Q: Which surface does the binder cover? The target is the chromosome partitioning protein ParB from Machinavirus, possibly a single domain of it: MGTYREGPESTVTHRSHDYSVDALLDIAERHSLVQIPVSRIEWILNETTLDDERVKNADTDYPIIVLHEGSLYIVLDGAHRLAKAVAEGRDTIAAKILVPANLPKPVR

The starting minibinder is: NRIRLLKRINVYLPDGDKAKLLIARIEEYGDYIMAVVPEDATEEERQEALEEAAEEYEREYGN

Computed backbone of the complex, before any changes:
């Protein structure tokens, strides 16, 4: 299978560092799938710019990537999937949970 | 005005006691802070905890 690149490398910003989403996905592959209460992670959606069509088309069968930092659960990837789960009234969402020690070297 | 509360979440501490997790935006830096307070914390105590978290944030990440 060839590689696919949609455009500039996707990144997420956390604590003033930018992380490659591809690197996060590679790391998360080794993590167990868990169900996370939506109530613990939905807080970020009010601070996230979301595309309504992407929310509508999101596939919540793919786990989101969540960072557990202190007492916070922070969405690193999958905000549109989370927004869809919230819109559907779901109590939980499938996730891969990372801790700060799991984070890859930032790209910036 | 420098700290904007985003969410209060009911949580359990490791010892089983009830607490509230406060999540806020520190506007100057465009980032998030958090504080954990007792379930019965007053509004004044909640504000103090967030100010302390903001001060800690500034020591770690400030200019």
């Amino acid at each position: 299978m060839g590689t696919y690149r949609e455009g500039p490398e996707s990144t997420v910003t956390h604590r003033s560092h930018d992380y490659s989403v591809d690197a996060l996905l590679d790391i998360a592959e080794r993590h167990s799938l868990v169900q996370i209460p939506v109530s613990r992670i939905e807080w970020i959606l009010n601070e996230t710019t979301l595309d309504d069509e992407r929310v509508k088309n999101a596939d919540t069968d793919y786990p989101i990537i969540v960072l557990h930092e202190g007492s916070l659960y922070i969405v690193l990837d999958g905000a549109h999937r989370l927004a869809k789960a919230v819109a559907e009234g779901r109590d939980t969402i499938a996730a891969k949970i990372l801790v700060p020690a799991n984070l890859p070297k930032p790209v910036r | 005005n420098r700290i904007r509360l985003l969410k209060r979440i009911n949580v359990y501490l490791p010892d089983g006691d009830k607490a509230k997790l406060l999540i806020a935006r520190i506007e100057e830096y465009g980032d998030y802070i958090m504080a954990v307070v007792p379930e019965d914390a007053t509004e004044e105590e909640r504000q103090e905890a967030l100010e302390e978290a903001a001060e800690e944030y500034e020591r770690e990440y400030g200019n």

A: Mainly with three strands, it covers the target's helical R40, W43, I44 and E47, the strand residue L72, and the loop residues R15 and S71. Every structure and every gain, loss or tie described here is a computational estimate, not a measurement.

Q: What does I23V+Y32Q do? Binder I23 rests on target W43 and L72, while Y32 lies against W43, I44 and E47 and makes a backbone hydrogen bond to R15.

A: It underperforms the starting design in silico, with no reliable placement on the target. Both edits remove nonpolar surface, which probably leaves W43 less well covered.

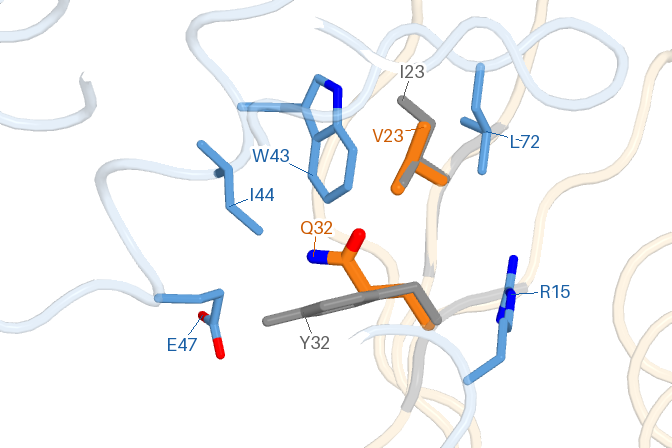
Y32Q and I23V are overlaid on the parent's pose near target R15, W43, E47 and L72, with old side chains gray, new ones orange and target residues blue. Only one of the repeated predictions is pictured each time, with dashes for its possible hydrogen bonds; the discussion ignores those that don't recur across predictions.

Q: And K7R+M34A? K7 forms a salt bridge with target E42 and touches W43; M34 contacts G70, S71 and L72.

A: Predicted binding is greatly improved, and this becomes the parent sequence. R7 keeps W43 but lacks the salt bridge, and A34 keeps only L72. Lost contacts don't explain a gain, though a small residue at 34 may let the sheet sit closer.

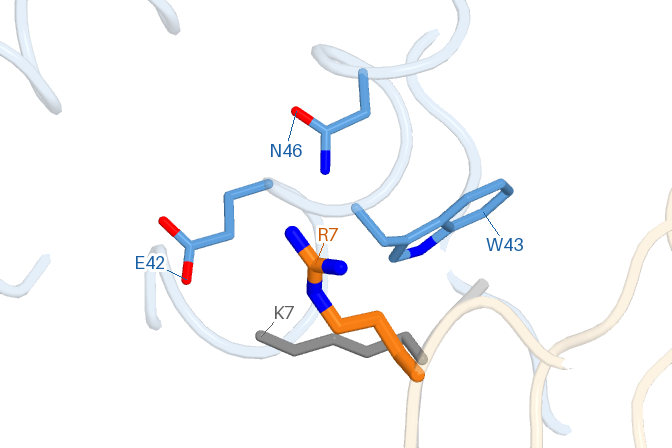
K7R is shown beside target E42, W43 and N46.

Q: What about R4M+I33L+Y57F? R4 pairs with target E47, while I33 grazes L72 and Y57 grazes R15.

A: The variant comes out far behind in the prediction, and its position is uncertain. Methionine cannot form the E47 salt bridge, a plausible cause among the three edits.

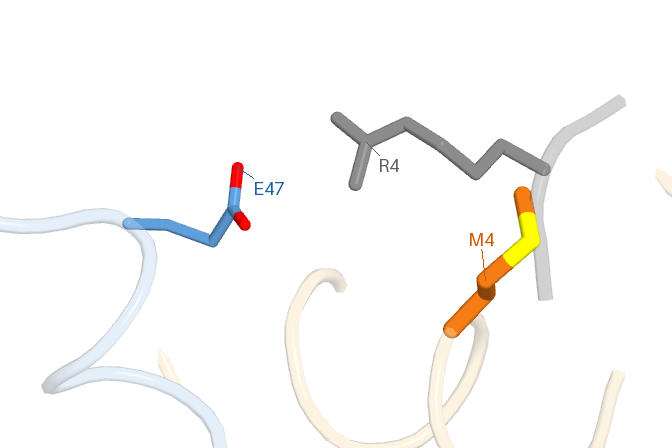
R4M is overlaid on the parent's pose by target E47.

Q: How does A34Y+V36Y+Y57F fare? A34 touches target L72, with V36 brushing S71 and Y57 brushing R15.

A: It is predicted to be strongly deleterious. Both new tyrosines hydrogen-bond to S71, and Y34 also meets G70 and L72. F57 still brushes R15, but binder Y61 loses it. The added bulk may tilt the binder away from R15.

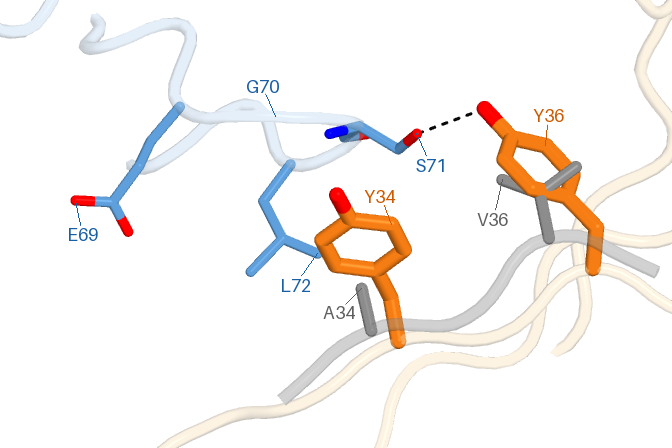
A34Y and V36Y are shown with target E69, G70, S71 and L72.

Q: Next is R4Y+V11A+D31V. R4 and D31 form salt bridges with target E47 and R15 respectively, and V11 skims R40.

A: Predicted binding is reduced. Y4 and A11 make no lasting contact, and V31 only skims R15. Binder L21 gains R40, A34 gains S71 and Y32 hydrogen-bonds to E47, but these apparently cannot make up for the lost charge pairs.

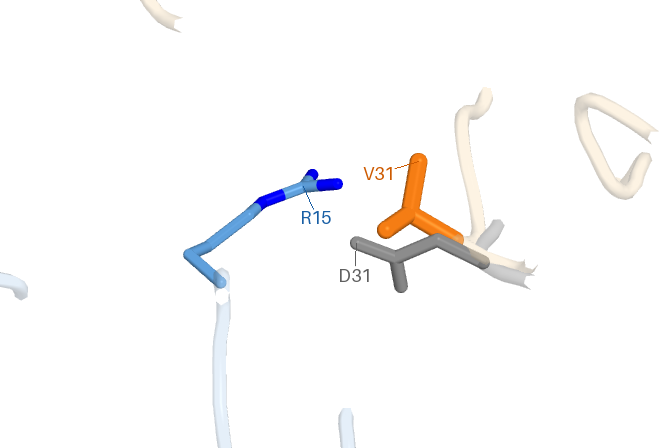
D31V is shown next to target R15.

Q: What happens with L21N+I26L? L21 leans on target S71, and I26 has no regular contact.

A: It underperforms badly in silico, and no dependable complex emerges. The contacts cannot say whether the polar residue at 21, an altered strand at 26 or their combination is responsible.

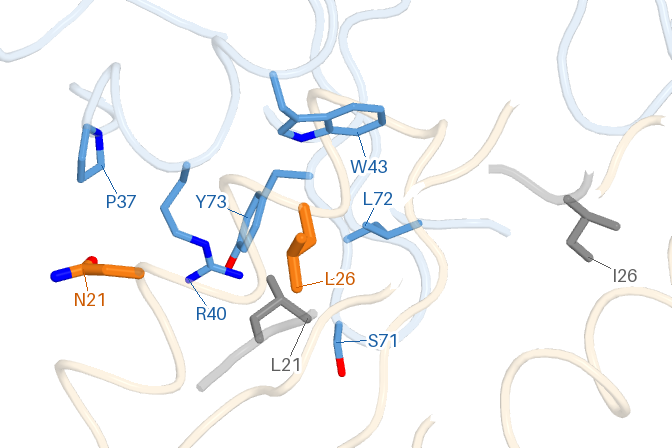
L21N and I26L are overlaid on the parent's pose near target R40, W43, S71 and L72.

Q: And V11G+D31F+Y57F? V11 lightly touches target R40, D31 pairs with R15, and Y57 lightly touches R15.

A: This comes out well behind in the prediction, without a settled binding mode. Phenylalanine cannot complement R15's charge, and glycine may loosen the first strand.

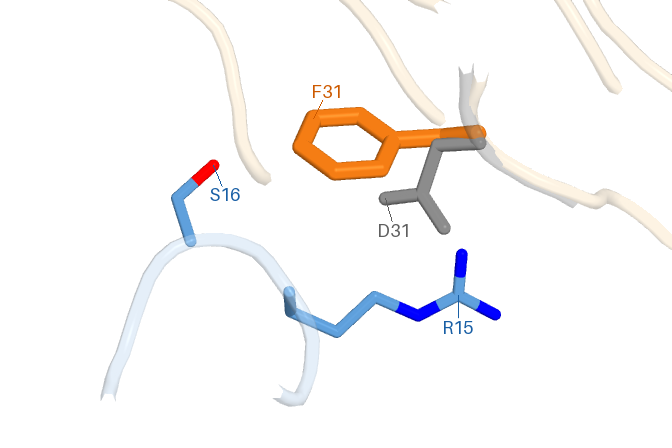
D31F is overlaid on the parent's pose beside target R15 and S16.

Q: What of L6F+I23Y+V36L? L6 lies on target W43 and E47, I23 on W43 and L72, and V36 grazes S71.

A: Predicted binding is sharply reduced, and the docking is unreliable. Two aromatic rings may overcrowd the space around W43.

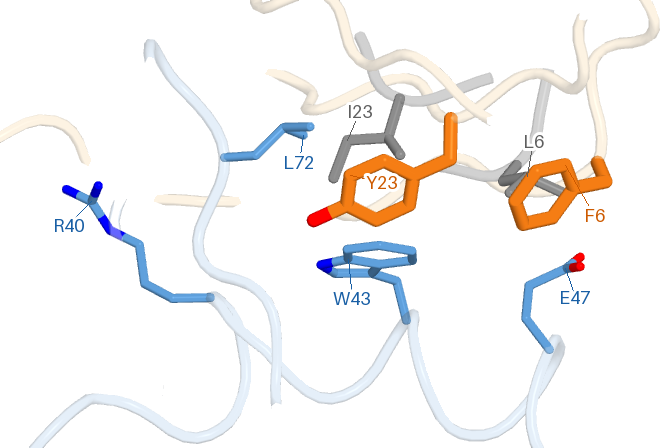
I23Y and L6F are shown with target R40, W43, E47 and L72.

Q: What does V11D+I23D do? V11 is at the edge of target R40, and I23 sits against W43 and L72.

A: The pair is predicted to be highly deleterious, leaving the complex ill-defined. Burying a carboxylate against tryptophan and leucine is probably costly, whatever D11 might gain near R40.

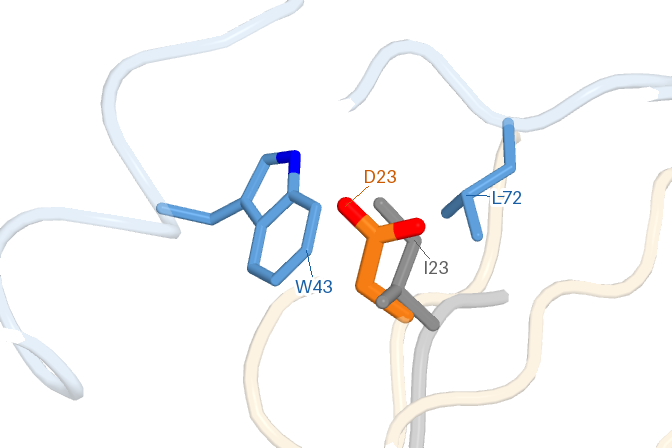
I23D is shown against target W43 and L72.

Q: How about L21M+I23M+A34V? These positions contact target S71, the W43 and L72 pair, and L72, respectively.

A: The variant falls far behind in the prediction and finds no convincing placement. All three stay nonpolar, so shape may matter here as well as hydrophobicity.

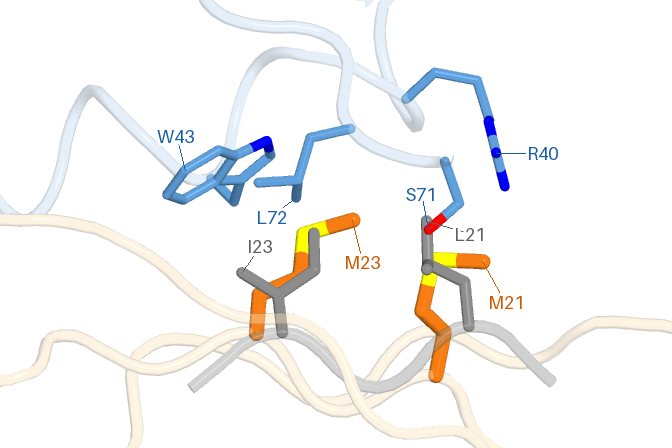
I23M and L21M are shown near target R40, W43, S71 and L72.

Q: And R4K+D31S+Y57H? R4 pairs with target E47, D31 pairs with R15, and Y57 brushes R15.

A: It heavily underperforms in silico, with its orientation unresolved. Serine gives up the charge facing R15, and lysine may reach E47 less well than arginine.

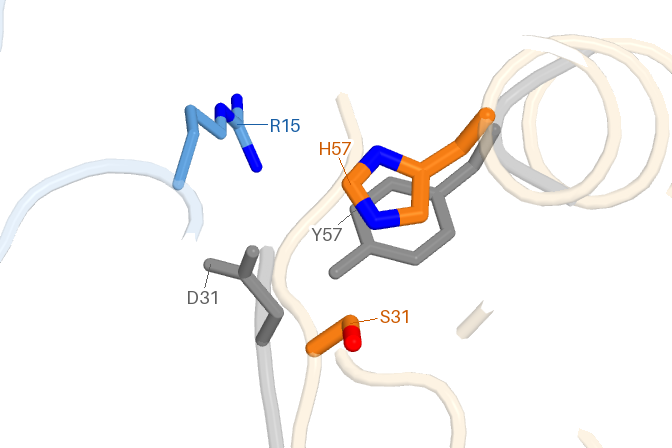
D31S and Y57H are overlaid on the parent's pose by target R15.

Q: What about N1P+R7A+Y12K? R7 touches target W43, while N1 and Y12 have no persistent contact.

A: It outperforms in silico and becomes the parent sequence. A7 still touches W43, and P1 and K12 stay off the interface. A long, charged side chain seems unnecessary at 7, but the contacts don't explain the gain.

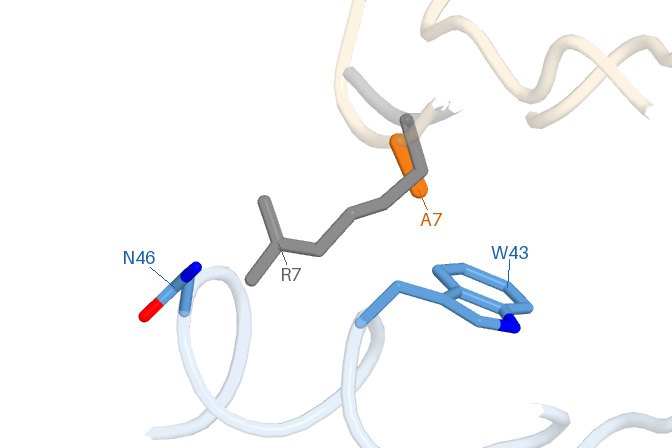
R7A is shown beside target W43 and N46.

Q: How does Y32L+Y57M+Y61K fare? Y32 spans target R15, W43, I44 and E47; Y57 skims R15 and Y61 rests on it.

A: Predicted binding is much reduced, and the binder's location is doubtful. The edits strip away the rings around R15 and put a positive charge nearby, and either could hurt.

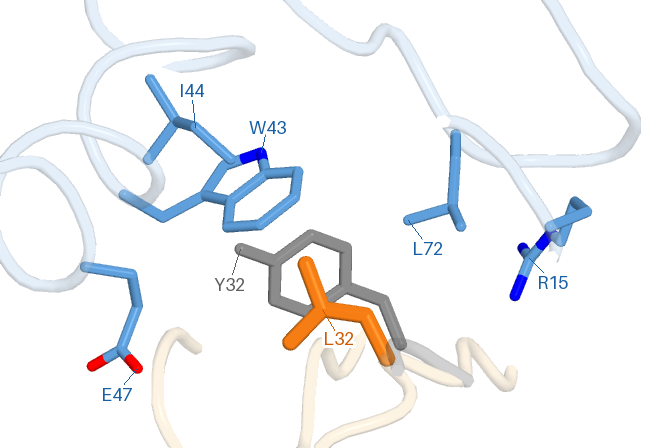
Y32L is overlaid on the parent's pose among target R15, W43, I44, E47 and L72.

Q: Next is R4K+I23L+V36A. R4 bridges to target E47, I23 contacts W43 and L72, and V36 grazes S71.

A: These conservative edits are predicted to be strongly deleterious. L23 retains both partners, but K4 only grazes E47 and A36 loses touch. The missing salt bridge is a likely contributor, though leucine may also fit less snugly.

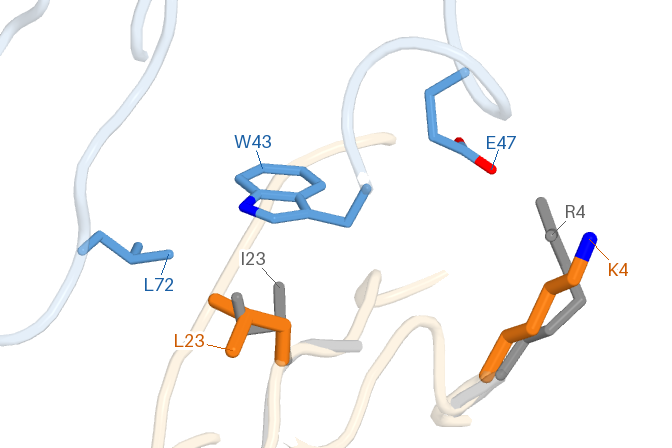
I23L and R4K are shown with target W43, E47 and L72.

Q: And A7E+R8A+R25Y? A7 touches target W43, R8 has no stable contact, and R25 forms a salt bridge with E47.

A: The variant lands far behind in the prediction, with no trustworthy arrangement. Removing R25's charge and adding an acid near target E42 probably suits this acidic helix poorly.

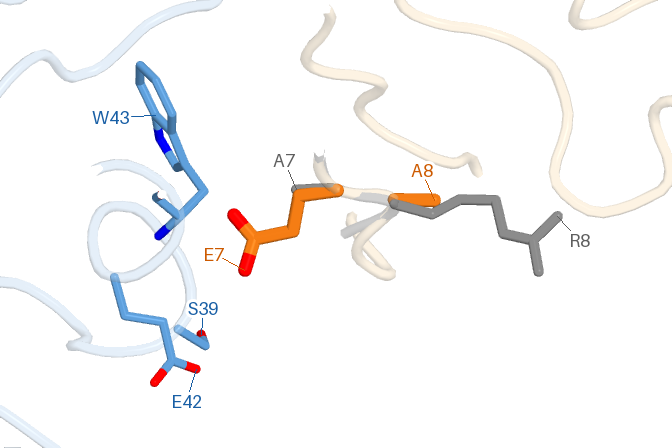
A7E and R8A are overlaid on the parent's pose near target S39, E42 and W43.

Q: What does L6K+I23V+Y32Q do? All three positions touch target W43. L6 also meets E47, I23 meets L72, and Y32 meets R15, I44 and E47.

A: It underperforms by a wide margin in silico, and no clear complex forms. Smaller or more polar side chains likely undo the nonpolar cover over W43.

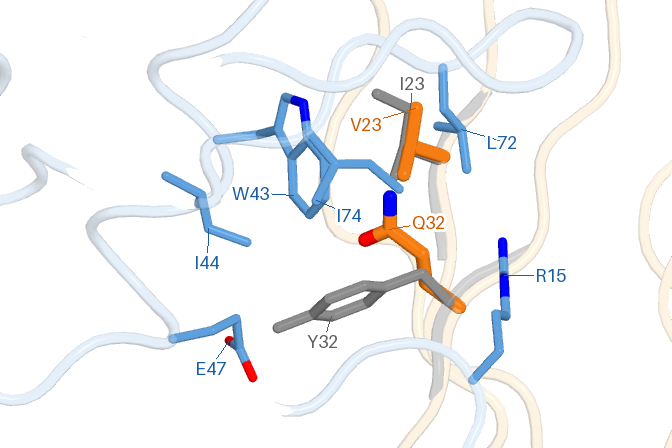
Y32Q and I23V are overlaid on the parent's pose near target R15, W43, I44, E47 and L72.

Q: What of I9T+V36I+Y61K? I9 lies against target R40, V36 brushes S71, and Y61 lies against R15.

A: Predicted binding drops steeply, and the placement is uncertain. Threonine offers less nonpolar surface to R40's long side chain, and lysine may repel R15.

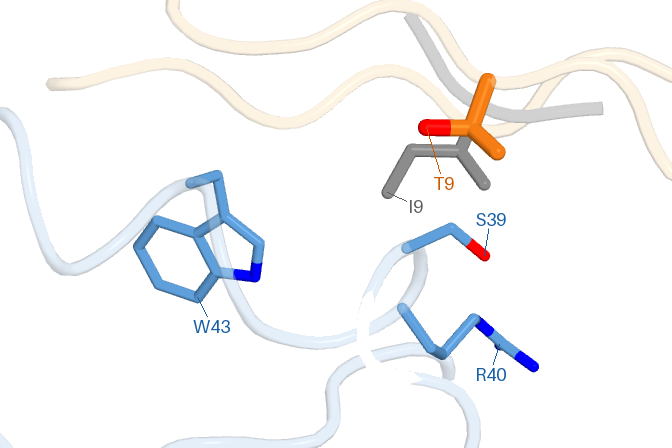
I9T is overlaid on the parent's pose beside target S39, R40 and W43.

Q: How about D15N+D17E+L21N? Binder D15 and D17 have no regular contact, and L21 now only skims target R40 and S71.

A: It comes out far ahead in the prediction and becomes the parent sequence. N21 hydrogen-bonds to R40 and the S71 backbone, while N15 and E17 stay off the interface. Binder Y32 gains I74 and a hydrogen bond to E47, and A34 gains S71. An amide plausibly suits this polar rim. However, L21N fared poorly with I26L in an earlier parent, so context matters and it cannot take sole credit.

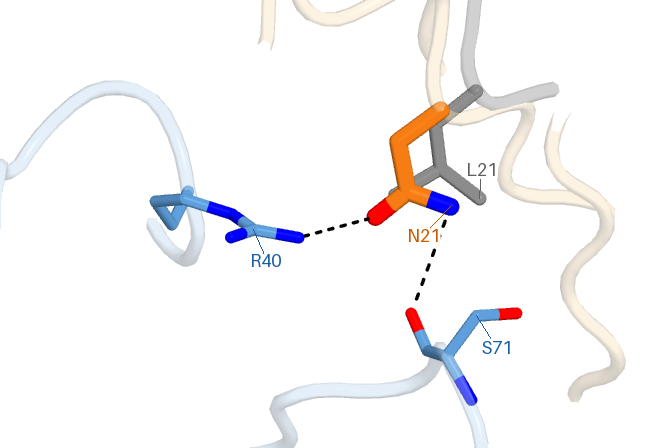
L21N is shown with target R40 and S71.

Q: And Y32L+A34I? Y32 contacts target W43, I44 and I74 and hydrogen-bonds to E47 and, through its backbone, R15. A34 touches S71 and L72.

A: The pair is predicted to be severely deleterious. L32 keeps R15, W43 and I74 and adds L72, but loses I44 and E47. I34 keeps both neighbours, yet binder N21 loses its R40 hydrogen bond and Y57 slips off R15. Leucine lacks tyrosine's reach and hydroxyl, and isoleucine may wedge the surfaces apart.

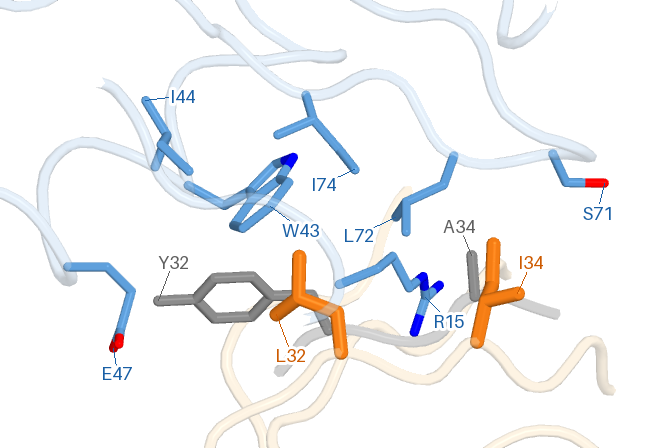
Y32L and A34I are shown among target R15, W43, I44, E47, S71, L72 and I74.

Q: Which design is best overall?

A: The one carrying N1P+K7A+Y12K+D15N+D17E+L21N+M34A relative to the start. Its predicted binding is greatly improved, and its interface is confidently modelled: PRIRLLARINVKLPNGEKAKNLIARIEEYGDYIAAVVPEDATEEERQEALEEAAEEYEREYGN

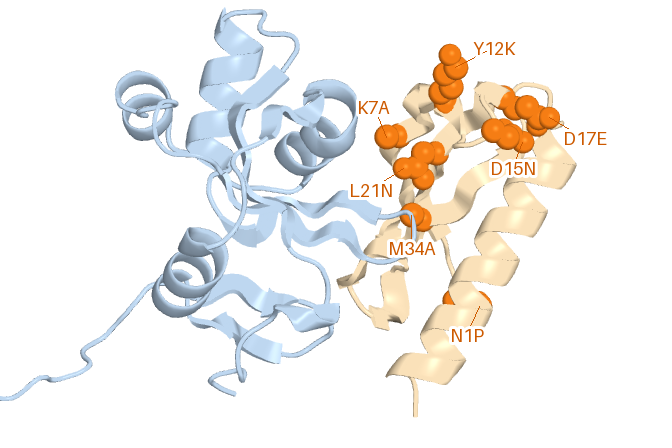
The final complex shows the target in pale blue and the binder in pale orange, with side chains that differ from the start as orange spheres.

Q: What does this target want from a binder?

A: The predictions favor a close-fitting nonpolar centre, with binder L6, I23 and Y32 around target W43 and small alanines at 7 and 34. Around it, they favor arginines at 4 and 25 for target E47, and aspartate at 31 with tyrosines at 57 and 61 for R15. Binder I9 and V11 lie along target R40, and asparagine at 21 links R40 to S71.

They disfavor losing the charge pairs with E47 and R15, replacing Y32, changing the shape or polarity of I23, enlarging 34 or 36, and placing lysine at 61. Because every variant combines edits, these preferences are inferences rather than isolated effects.